An antibody Fv against Arcpr_1116

Near the end of the target's chain, where a helix gave way to a proline-rich tail, sat a histidine, offering both a ring to pack against and nitrogens for hydrogen bonds. The target was UPF0292 protein Arcpr_1116 from Archaeoglobales, possibly one domain of it. Every structure and binding effect here was inferred by computation, not observed.

The target sequence: MINYGDFIKALEELIERARDGAVVLVEGRRDVKALRELGVEGKILPISNIPRAKLIELVEGDVIILTDWDEKGERLKREIFEKLLSNGVVADVSIRRKIFSAVNVTEVEDLAKLVFKLHTHPRPL

The starting Fv, numbered sequentially along each chain: VH: DVQLVESGGGLVQPGGSLRLSCTVSGISLSSLATTWVRQAPGKGLEYIGYITGSDYTGYADSVKGRFTISKDTSKNTVYLQMNSLRAEDTAVYYCARLRLVSLYFDLWGQGTLVTVSS VL: DIQMTQSPSTLSASVGDRVTITCQSSQNLAGGDYVSWYQQKPGKAPKLLIYWASKLQSGVPSRFSGSGSGTEFTLTISSLQPDDFATYYCAGESFYSGTTFGQGTKLEIK

The predicted pose of the binder on its target:
Amino acid sequence: MINYGDFIKALEELIERARDGAVVLVEGRRDVKALRELGVEGKILPISNIPRAKLIELVEGDVIILTDWDEKGERLKREIFEKLLSNGVVADVSIRRKIFSAVNVTEVEDLAKLVFKLHTHPRPL
Amino acid sequence: DVQLVESGGGLVQPGGSLRLSCTVSGISLSSLATTWVRQAPGKGLEYIGYITGSDYTGYADSVKGRFTISKDTSKNTVYLQMNSLRAEDTAVYYCARLRLVSLYFDLWGQGTLVTVSS
Amino acid sequence: DIQMTQSPSTLSASVGDRVTITCQSSQNLAGGDYVSWYQQKPGKAPKLLIYWASKLQSGVPSRFSGSGSGTEFTLTISSLQPDDFATYYCAGESFYSGTTFGQGTKLEIK
Repeated sequence: MINYGDFIKALEELIERARDGAVVLVEGRRDVKALRELGVEGKILPISNIPRAKLIELVEGDVIILTDWDEKGERLKREIFEKLLSNGVVADVSIRRKIFSAVNVTEVEDLAKLVFKLHTHPRPL
Repeated sequence: DVQLVESGGGLVQPGGSLRLSCTVSGISLSSLATTWVRQAPGKGLEYIGYITGSDYTGYADSVKGRFTISKDTSKNTVYLQMNSLRAEDTAVYYCARLRLVSLYFDLWGQGTLVTVSS
Repeated sequence: DIQMTQSPSTLSASVGDRVTITCQSSQNLAGGDYVSWYQQKPGKAPKLLIYWASKLQSGVPSRFSGSGSGTEFTLTISSLQPDDFATYYCAGESFYSGTTFGQGTKLEIK
């Protein structure tokens, strides 16, 4: 079940936050590509292979964690959230929840395709 | 910096064909959604169609079946193939960057003129 | 398909005037954020002014503003400058088709 209005509003929030300087943390390069296609600008870091100590050096200020909506993505979110918190950075995890609560896909890399399908095909209600 | 430059416009007879190019710099086509918009002389803007970074395409009803949008990633170029041209296809053709969240066009080329006349 | 109807078609105004251009959609636009506004000068490409109904594009003067929801959207110029004489277009989107433009509003010097 897809709540289109909630989905689009959450994506608008992500885009605005990133434009205003938030660093967006995703799992891999395909996620970066999908977010760029959606219009997310600014700093997007694919983090699956970044040591956590180095991650702290790469971010400061406003940070958004946007990992996949599955067990691996949730584990990464918790790990990174806690590591950043222990270094004085409270990352935003609410946008991730808003996005994935509104849709039936689980991967960040699929978000652009979903937006596209919603614009070009009649949706069942 | 992202730039879009149209080329390939010119004079063509009714029933003819023409291919327009939109050459992109500053971003990979895999990260870019592109649209074509035309403007007949003295008239308003008319949406033509789009191509996404993932190669999805769509077309306005007025051109469906006659126009095809494609891309060549090695040349970082988007194409508009126009077939079975009619006088009412005479227009300036723009390519523009399409933002997918709430669909808007935040970056435009300067346009290329297509004239369909005997 | 969504029809976008602009009014007025032509508007005469003087430097310093406050002007409002209206765009009506034939259908209720979900979220109210699906309207964008463009400025076009003769011989030039359109330029984005407003996206998501009310958000100002980077580099656009703050005298431009957008508002509206549902079926009625407005572009307002709070104090007209000589550079603002141009044609203005709204655009809306549809869940089943691409973007539809309004027919345009020509803003002329009085």

Residues marked VH or VL belong to the binder, and all others to the target. Each design was built on the best so far, the incumbent, and compared with it.

We begin with VH S31R and VL Y96N. The serine had grazed Lys33, Arg36 and Glu37, and the tyrosine had rested on Pro122. Predicted binding was much weaker. VL Asn96 kept Pro122 and made a backbone hydrogen bond with Leu118, but VH Val101 lost Leu38 and VH Tyr50 lost Phe116. Putting an arginine near Arg36, or removing an aromatic ring, may have been costly.

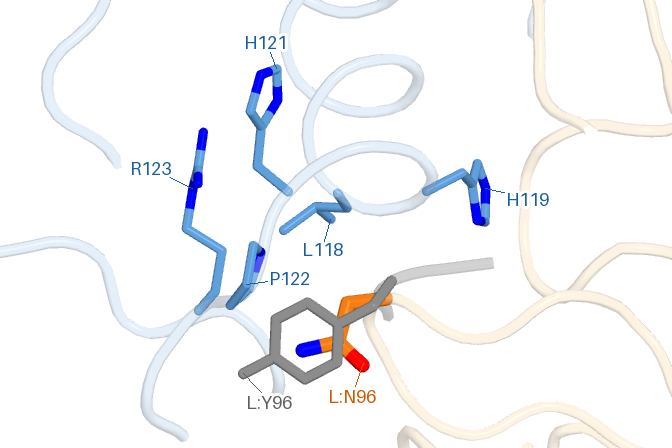
VL Y96N beside Leu118 and Pro122, with the old side chain gray, the new one orange and target residues blue. Here and below, any dashes link polar atoms that lie close in one sampled model; a bond that most other predictions lack is treated as absent in the text.

Next came VH Y56E and VL Y34F, replacing tyrosines that lay against Phe116 and Tyr4, respectively. Predicted binding improved, and this pair made the new incumbent. VH Glu56 still touched Phe116, while VL Phe34 now met Ile8 and VL Phe95 gained Ile8 and Leu118. Shedding a hydroxyl plausibly suited that hydrophobic patch, though neither substitution was tested alone.

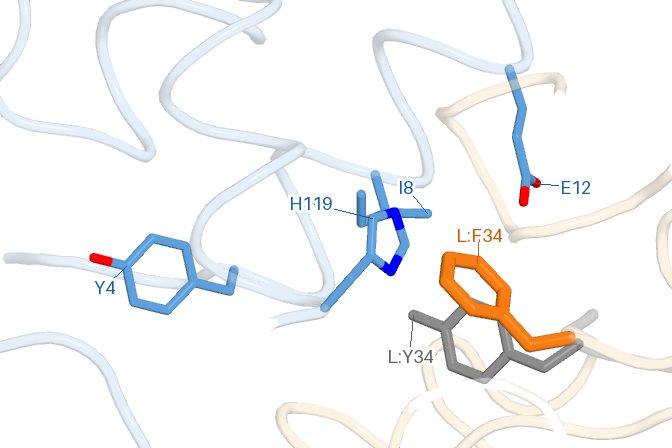
VL Y34F with Tyr4, Ile8, Glu12 and His119.

VH L103D and VL Y96W followed. The leucine had packed against His119, the histidine we opened with. The tyrosine by now lay along Leu118, Arg123 and Pro124, its backbone bonded to Leu118. This design was expected to be a weaker binder. VH Asp103 hydrogen-bonded to His119, and VL Trp96 spread from Tyr4 to the tail. Perhaps those contacts could not repay the cost of taking a carboxylate out of water.

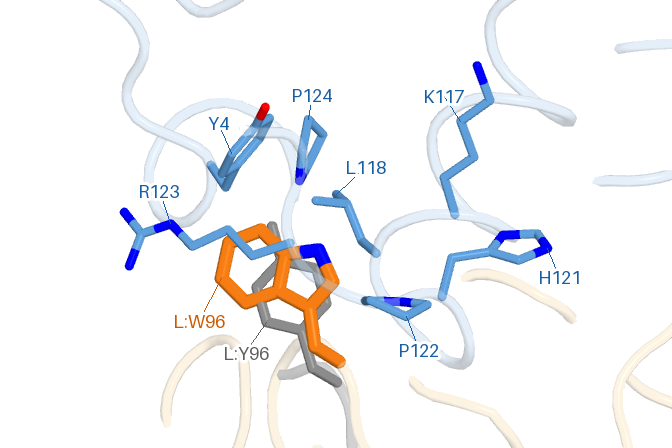
VL Y96W among Tyr4, Leu118 and the tail from His121 to Pro124.

VL G31E put a side chain on a CDR-L1 glycine that had no lasting contact with the target. Predicted binding was stronger, and the substitution was carried forward. The pose shifted, leaving the glutamate at the edge of Tyr4, Gly5 and Arg123. VH Arg97 gained a salt bridge with Glu41, and VL Asp33 no longer sat close to the like-charged Glu12. The benefit probably came from this resettling, perhaps helped by attraction to Arg123.

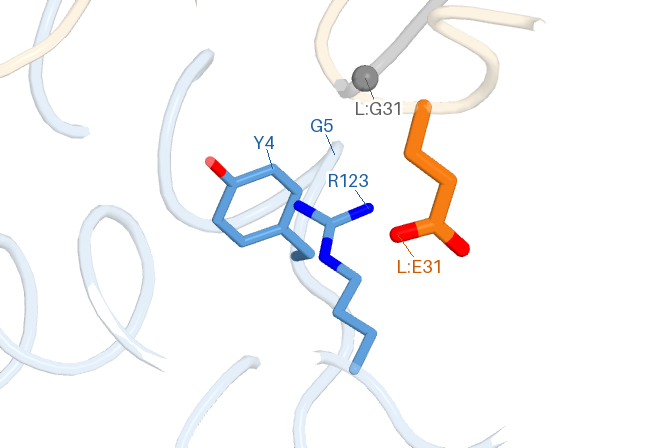
VL G31E near Tyr4, Gly5 and Arg123, with the old binder laid onto the new pose.

Then came VH T52S and VL Y96L, where the threonine had touched Phe116 and the tyrosine, in this pose, His121 and Pro122. Predicted binding was essentially unchanged, so the incumbent stayed. VH Ser52 kept Phe116, and VL Leu96 settled against Phe116, His119 and Thr120, with a backbone bond to His119. Apparently one set of contacts had been traded for a comparable one.

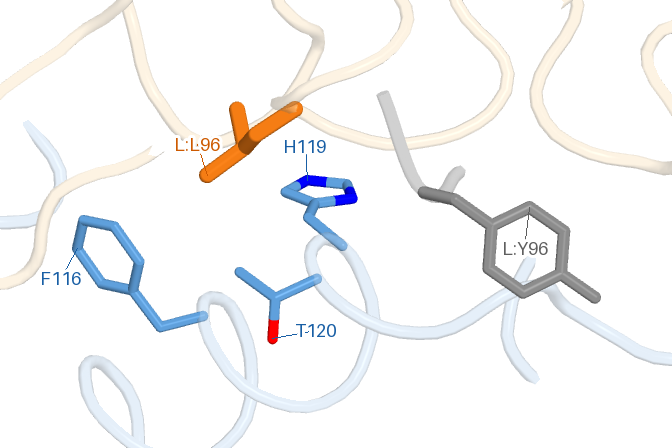
VL Y96L with Phe116, His119 and Thr120, the old binder laid onto the new pose.

The next design combined VH L103F, at the leucine against His119, with VL E93K, at a glutamate that no longer touched the target consistently. The pair was predicted to stabilize the complex and became the incumbent. Both new residues engaged His119, VH Phe103 by packing and VL Lys93 by a hydrogen bond. An aromatic face and a long donor may have complemented the imidazole, although the credit could not be divided.

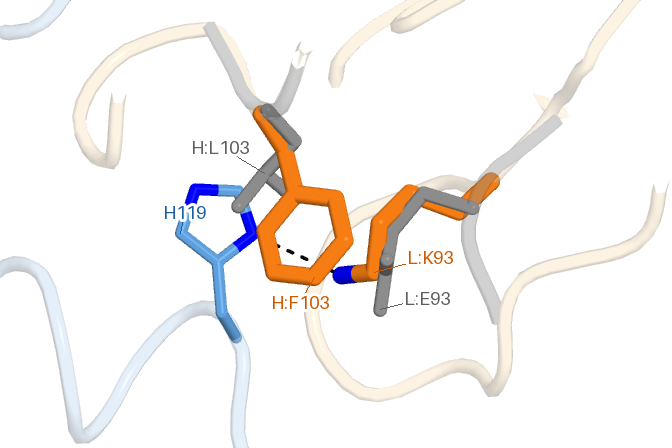
VH L103F and VL E93K around His119.

VH S31D changed a serine that only brushed Arg36 and Glu37. Predicted binding stayed about level, and the serine was retained. The aspartate packed against Arg36, but any attraction may have been offset by neighbouring Glu37.

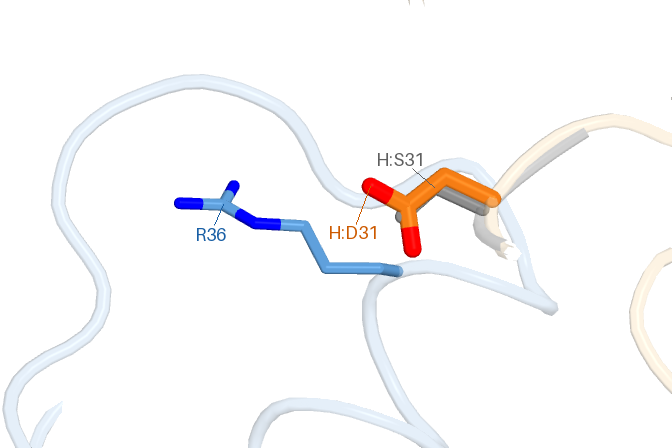
VH S31D beside Arg36.

One residue earlier, VH S30D replaced a serine in glancing contact with Lys33 and Glu37. It was neither superior nor inferior by the score and was set aside. The aspartate remained just as peripheral, presumably too loosely placed to exploit the lysine.

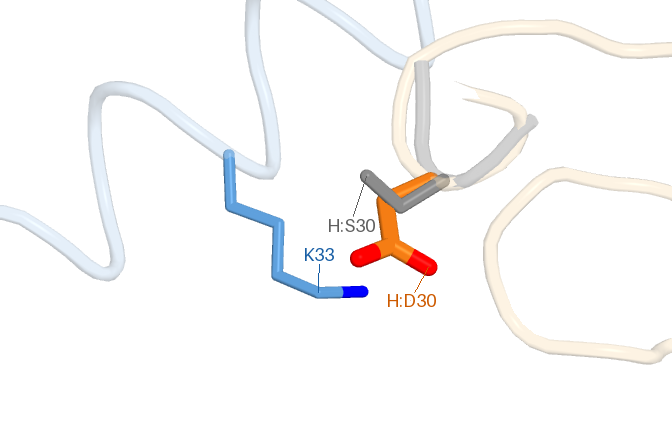
VH S30D beside Lys33.

VH F103Y altered the ring on His119, together with VL T99L at a threonine without steady target contact. Predicted binding hardly moved, and the incumbent stood. VH Tyr103 still packed on His119 and VL Leu99 stayed clear, suggesting that the extra hydroxyl was tolerated but added little.

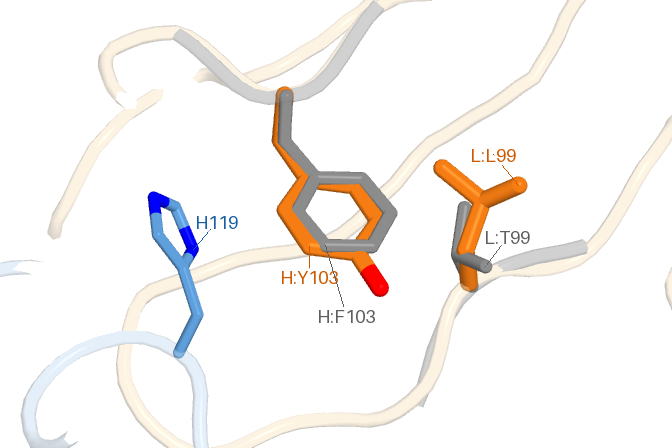
VH F103Y and VL T99L, shown with His119.

VH S31A came with VL Y51Q. The serine had skimmed Arg36 and Glu37, and the framework tyrosine Glu12 and Glu16. Expected binding was much the same, so neither was kept. VH Ala31 touched Arg36 and VL Gln51 hydrogen-bonded to Glu12, a bond that may merely have replaced one to water.

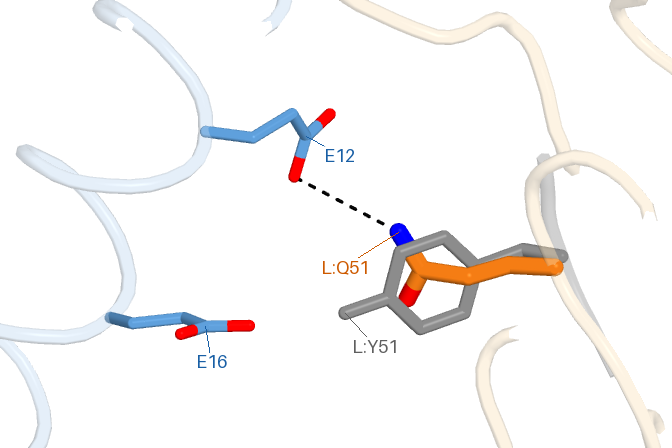
VL Y51Q with Glu12 and Glu16.

VL Y51N shortened that same marginal tyrosine, while VL Y96L replaced one that now packed on Leu118, Arg123 and Pro124 and made backbone bonds to Leu118 and His121. Predicted binding was reduced. VL Asn51 made no steady contact, and VL Leu96 touched only Pro122. Losing the hold on the tail was a plausible cause, but leucine had been tolerated earlier, so the changed background or the asparagine probably mattered too.

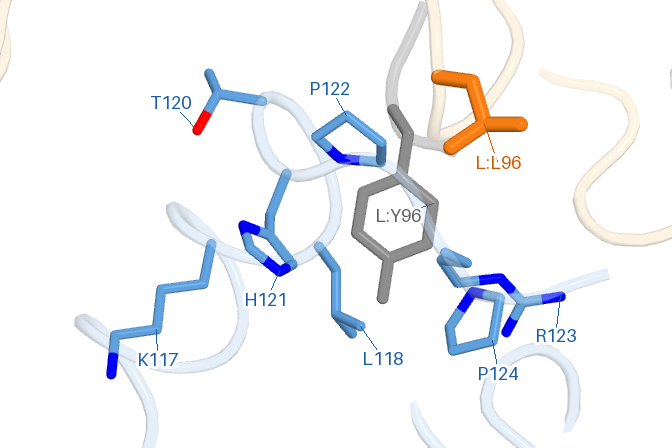
VL Y96L alongside Lys117, Leu118 and the tail from Thr120 to Pro124.

VH V101M and VL S97T came next. The valine, in CDR-H3, nestled among Ile8, Leu11, Glu12, Ile15 and Leu38, its backbone bonded to His119, while the serine lightly touched His119, Thr120 and His121. This design was predicted to destabilize the complex severely. Both replacements kept their predecessors' partners, so the contacts did not explain the loss. A long methionine may have strained a pocket that fitted valine, though the threonine could not be excluded.

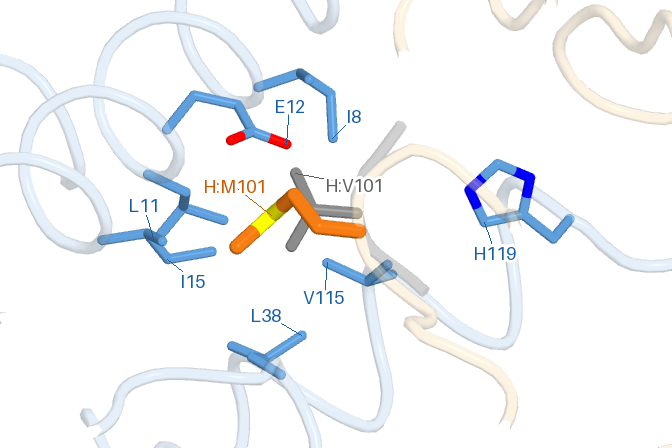
VH V101M amid Ile8, Leu11, Glu12, Ile15, Leu38, Val115 and His119.

VH S31T returned to the serine on the fringe of Arg36 and Glu37. Predicted binding was about unchanged, leaving the incumbent in place. The threonine met Arg36, and the VH Ser30 backbone bonded to Lys33, but contacts on this rim seemed to be worth little.

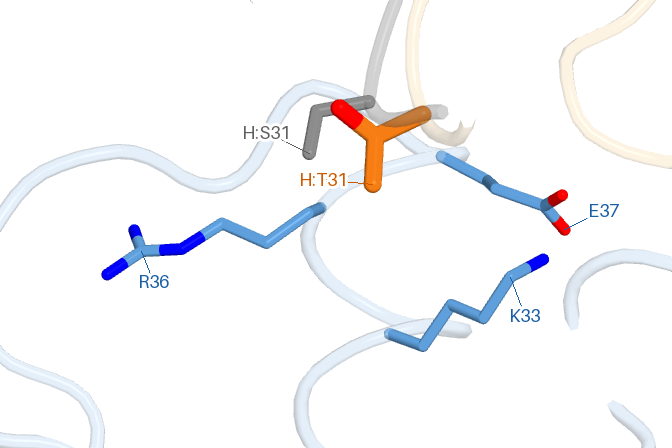
VH S31T with Lys33, Arg36 and Glu37.

VH Y50V removed a ring that lay against Phe116. The design was expected to bind about as well and was not adopted. The valine still reached Phe116, and VH Leu100 joined it there, possibly making up for the lost ring.

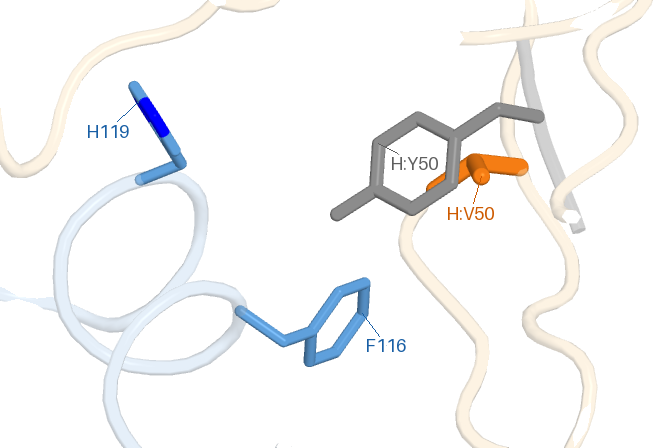
VH Y50V with Phe116 and His119.

VH G53P replaced a CDR-H2 glycine that just reached Lys33 and Glu37. Predicted binding showed no real change, and the glycine stayed. Proline packed against Glu37, so the loop apparently accepted a stiffer residue without profiting from it.

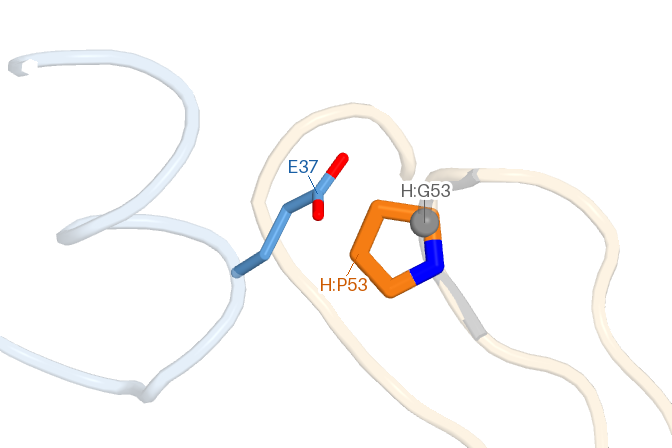
VH G53P beside Glu37.

VH S31Q, at the serine bordering Arg36 and Glu37, was paired with VL F95K, at a ring resting on Tyr4, Ile8 and Leu118. The result was inferior by the score. VH Gln31 touched Arg36, but VL Lys95 retained only Tyr4, and VL Tyr96 lost its backbone bonds to Leu118 and His121. Since VH position 31 had tolerated several residues, a charge on the hydrophobic patch was the likelier cause.

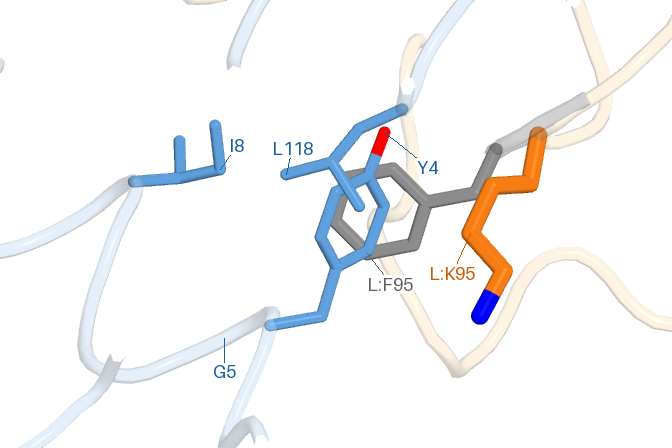
VL F95K with Tyr4, Gly5, Ile8 and Leu118.

The best design overall therefore carried VH Y56E and L103F with VL G31E, Y34F and E93K. Its predicted binding was much stronger than the starting Fv's, and its interface was modelled with confidence.

Its sequence: VH: DVQLVESGGGLVQPGGSLRLSCTVSGISLSSLATTWVRQAPGKGLEYIGYITGSDETGYADSVKGRFTISKDTSKNTVYLQMNSLRAEDTAVYYCARLRLVSFYFDLWGQGTLVTVSS VL: DIQMTQSPSTLSASVGDRVTITCQSSQNLAEGDFVSWYQQKPGKAPKLLIYWASKLQSGVPSRFSGSGSGTEFTLTISSLQPDDFATYYCAGKSFYSGTTFGQGTKLEIK

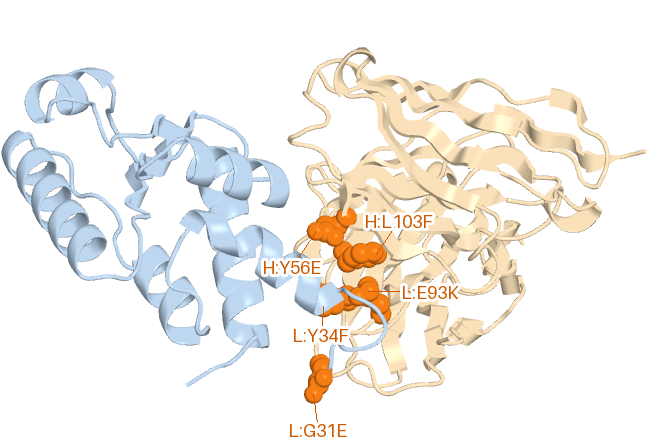
The final complex, with the target pale blue, the binder pale orange and side chains that differ from the start as orange spheres.

So what did this target want? The predictions favored surrounding His119 with backbone bonds from VH Leu100 and Val101, an aromatic ring at VH 103 and a lysine donor at VL 93. They favored compact valine at VH 101 in the pocket formed by Ile8, Leu11, Ile15 and Leu38, phenylalanines at VL 34 and 95 against Ile8, and tyrosine at VL 96 along the tail. Around that core, the best model paired VL Glu31 with Arg123, VH Arg99 with Glu41 and VL Lys55 with Glu16.

VH positions 30, 31, 50 and 53 accepted modest changes with no predicted gain. The things to avoid, with the caution that each was seen only in a pair, were a longer side chain at VH 101, charge at VH 103 or VL 95, arginine at VH 31 and asparagine at VL 96. Above all, the predictions favored well-fitted hydrophobic and aromatic side chains in the core over extra contacts along the rim by Lys33 and Arg36.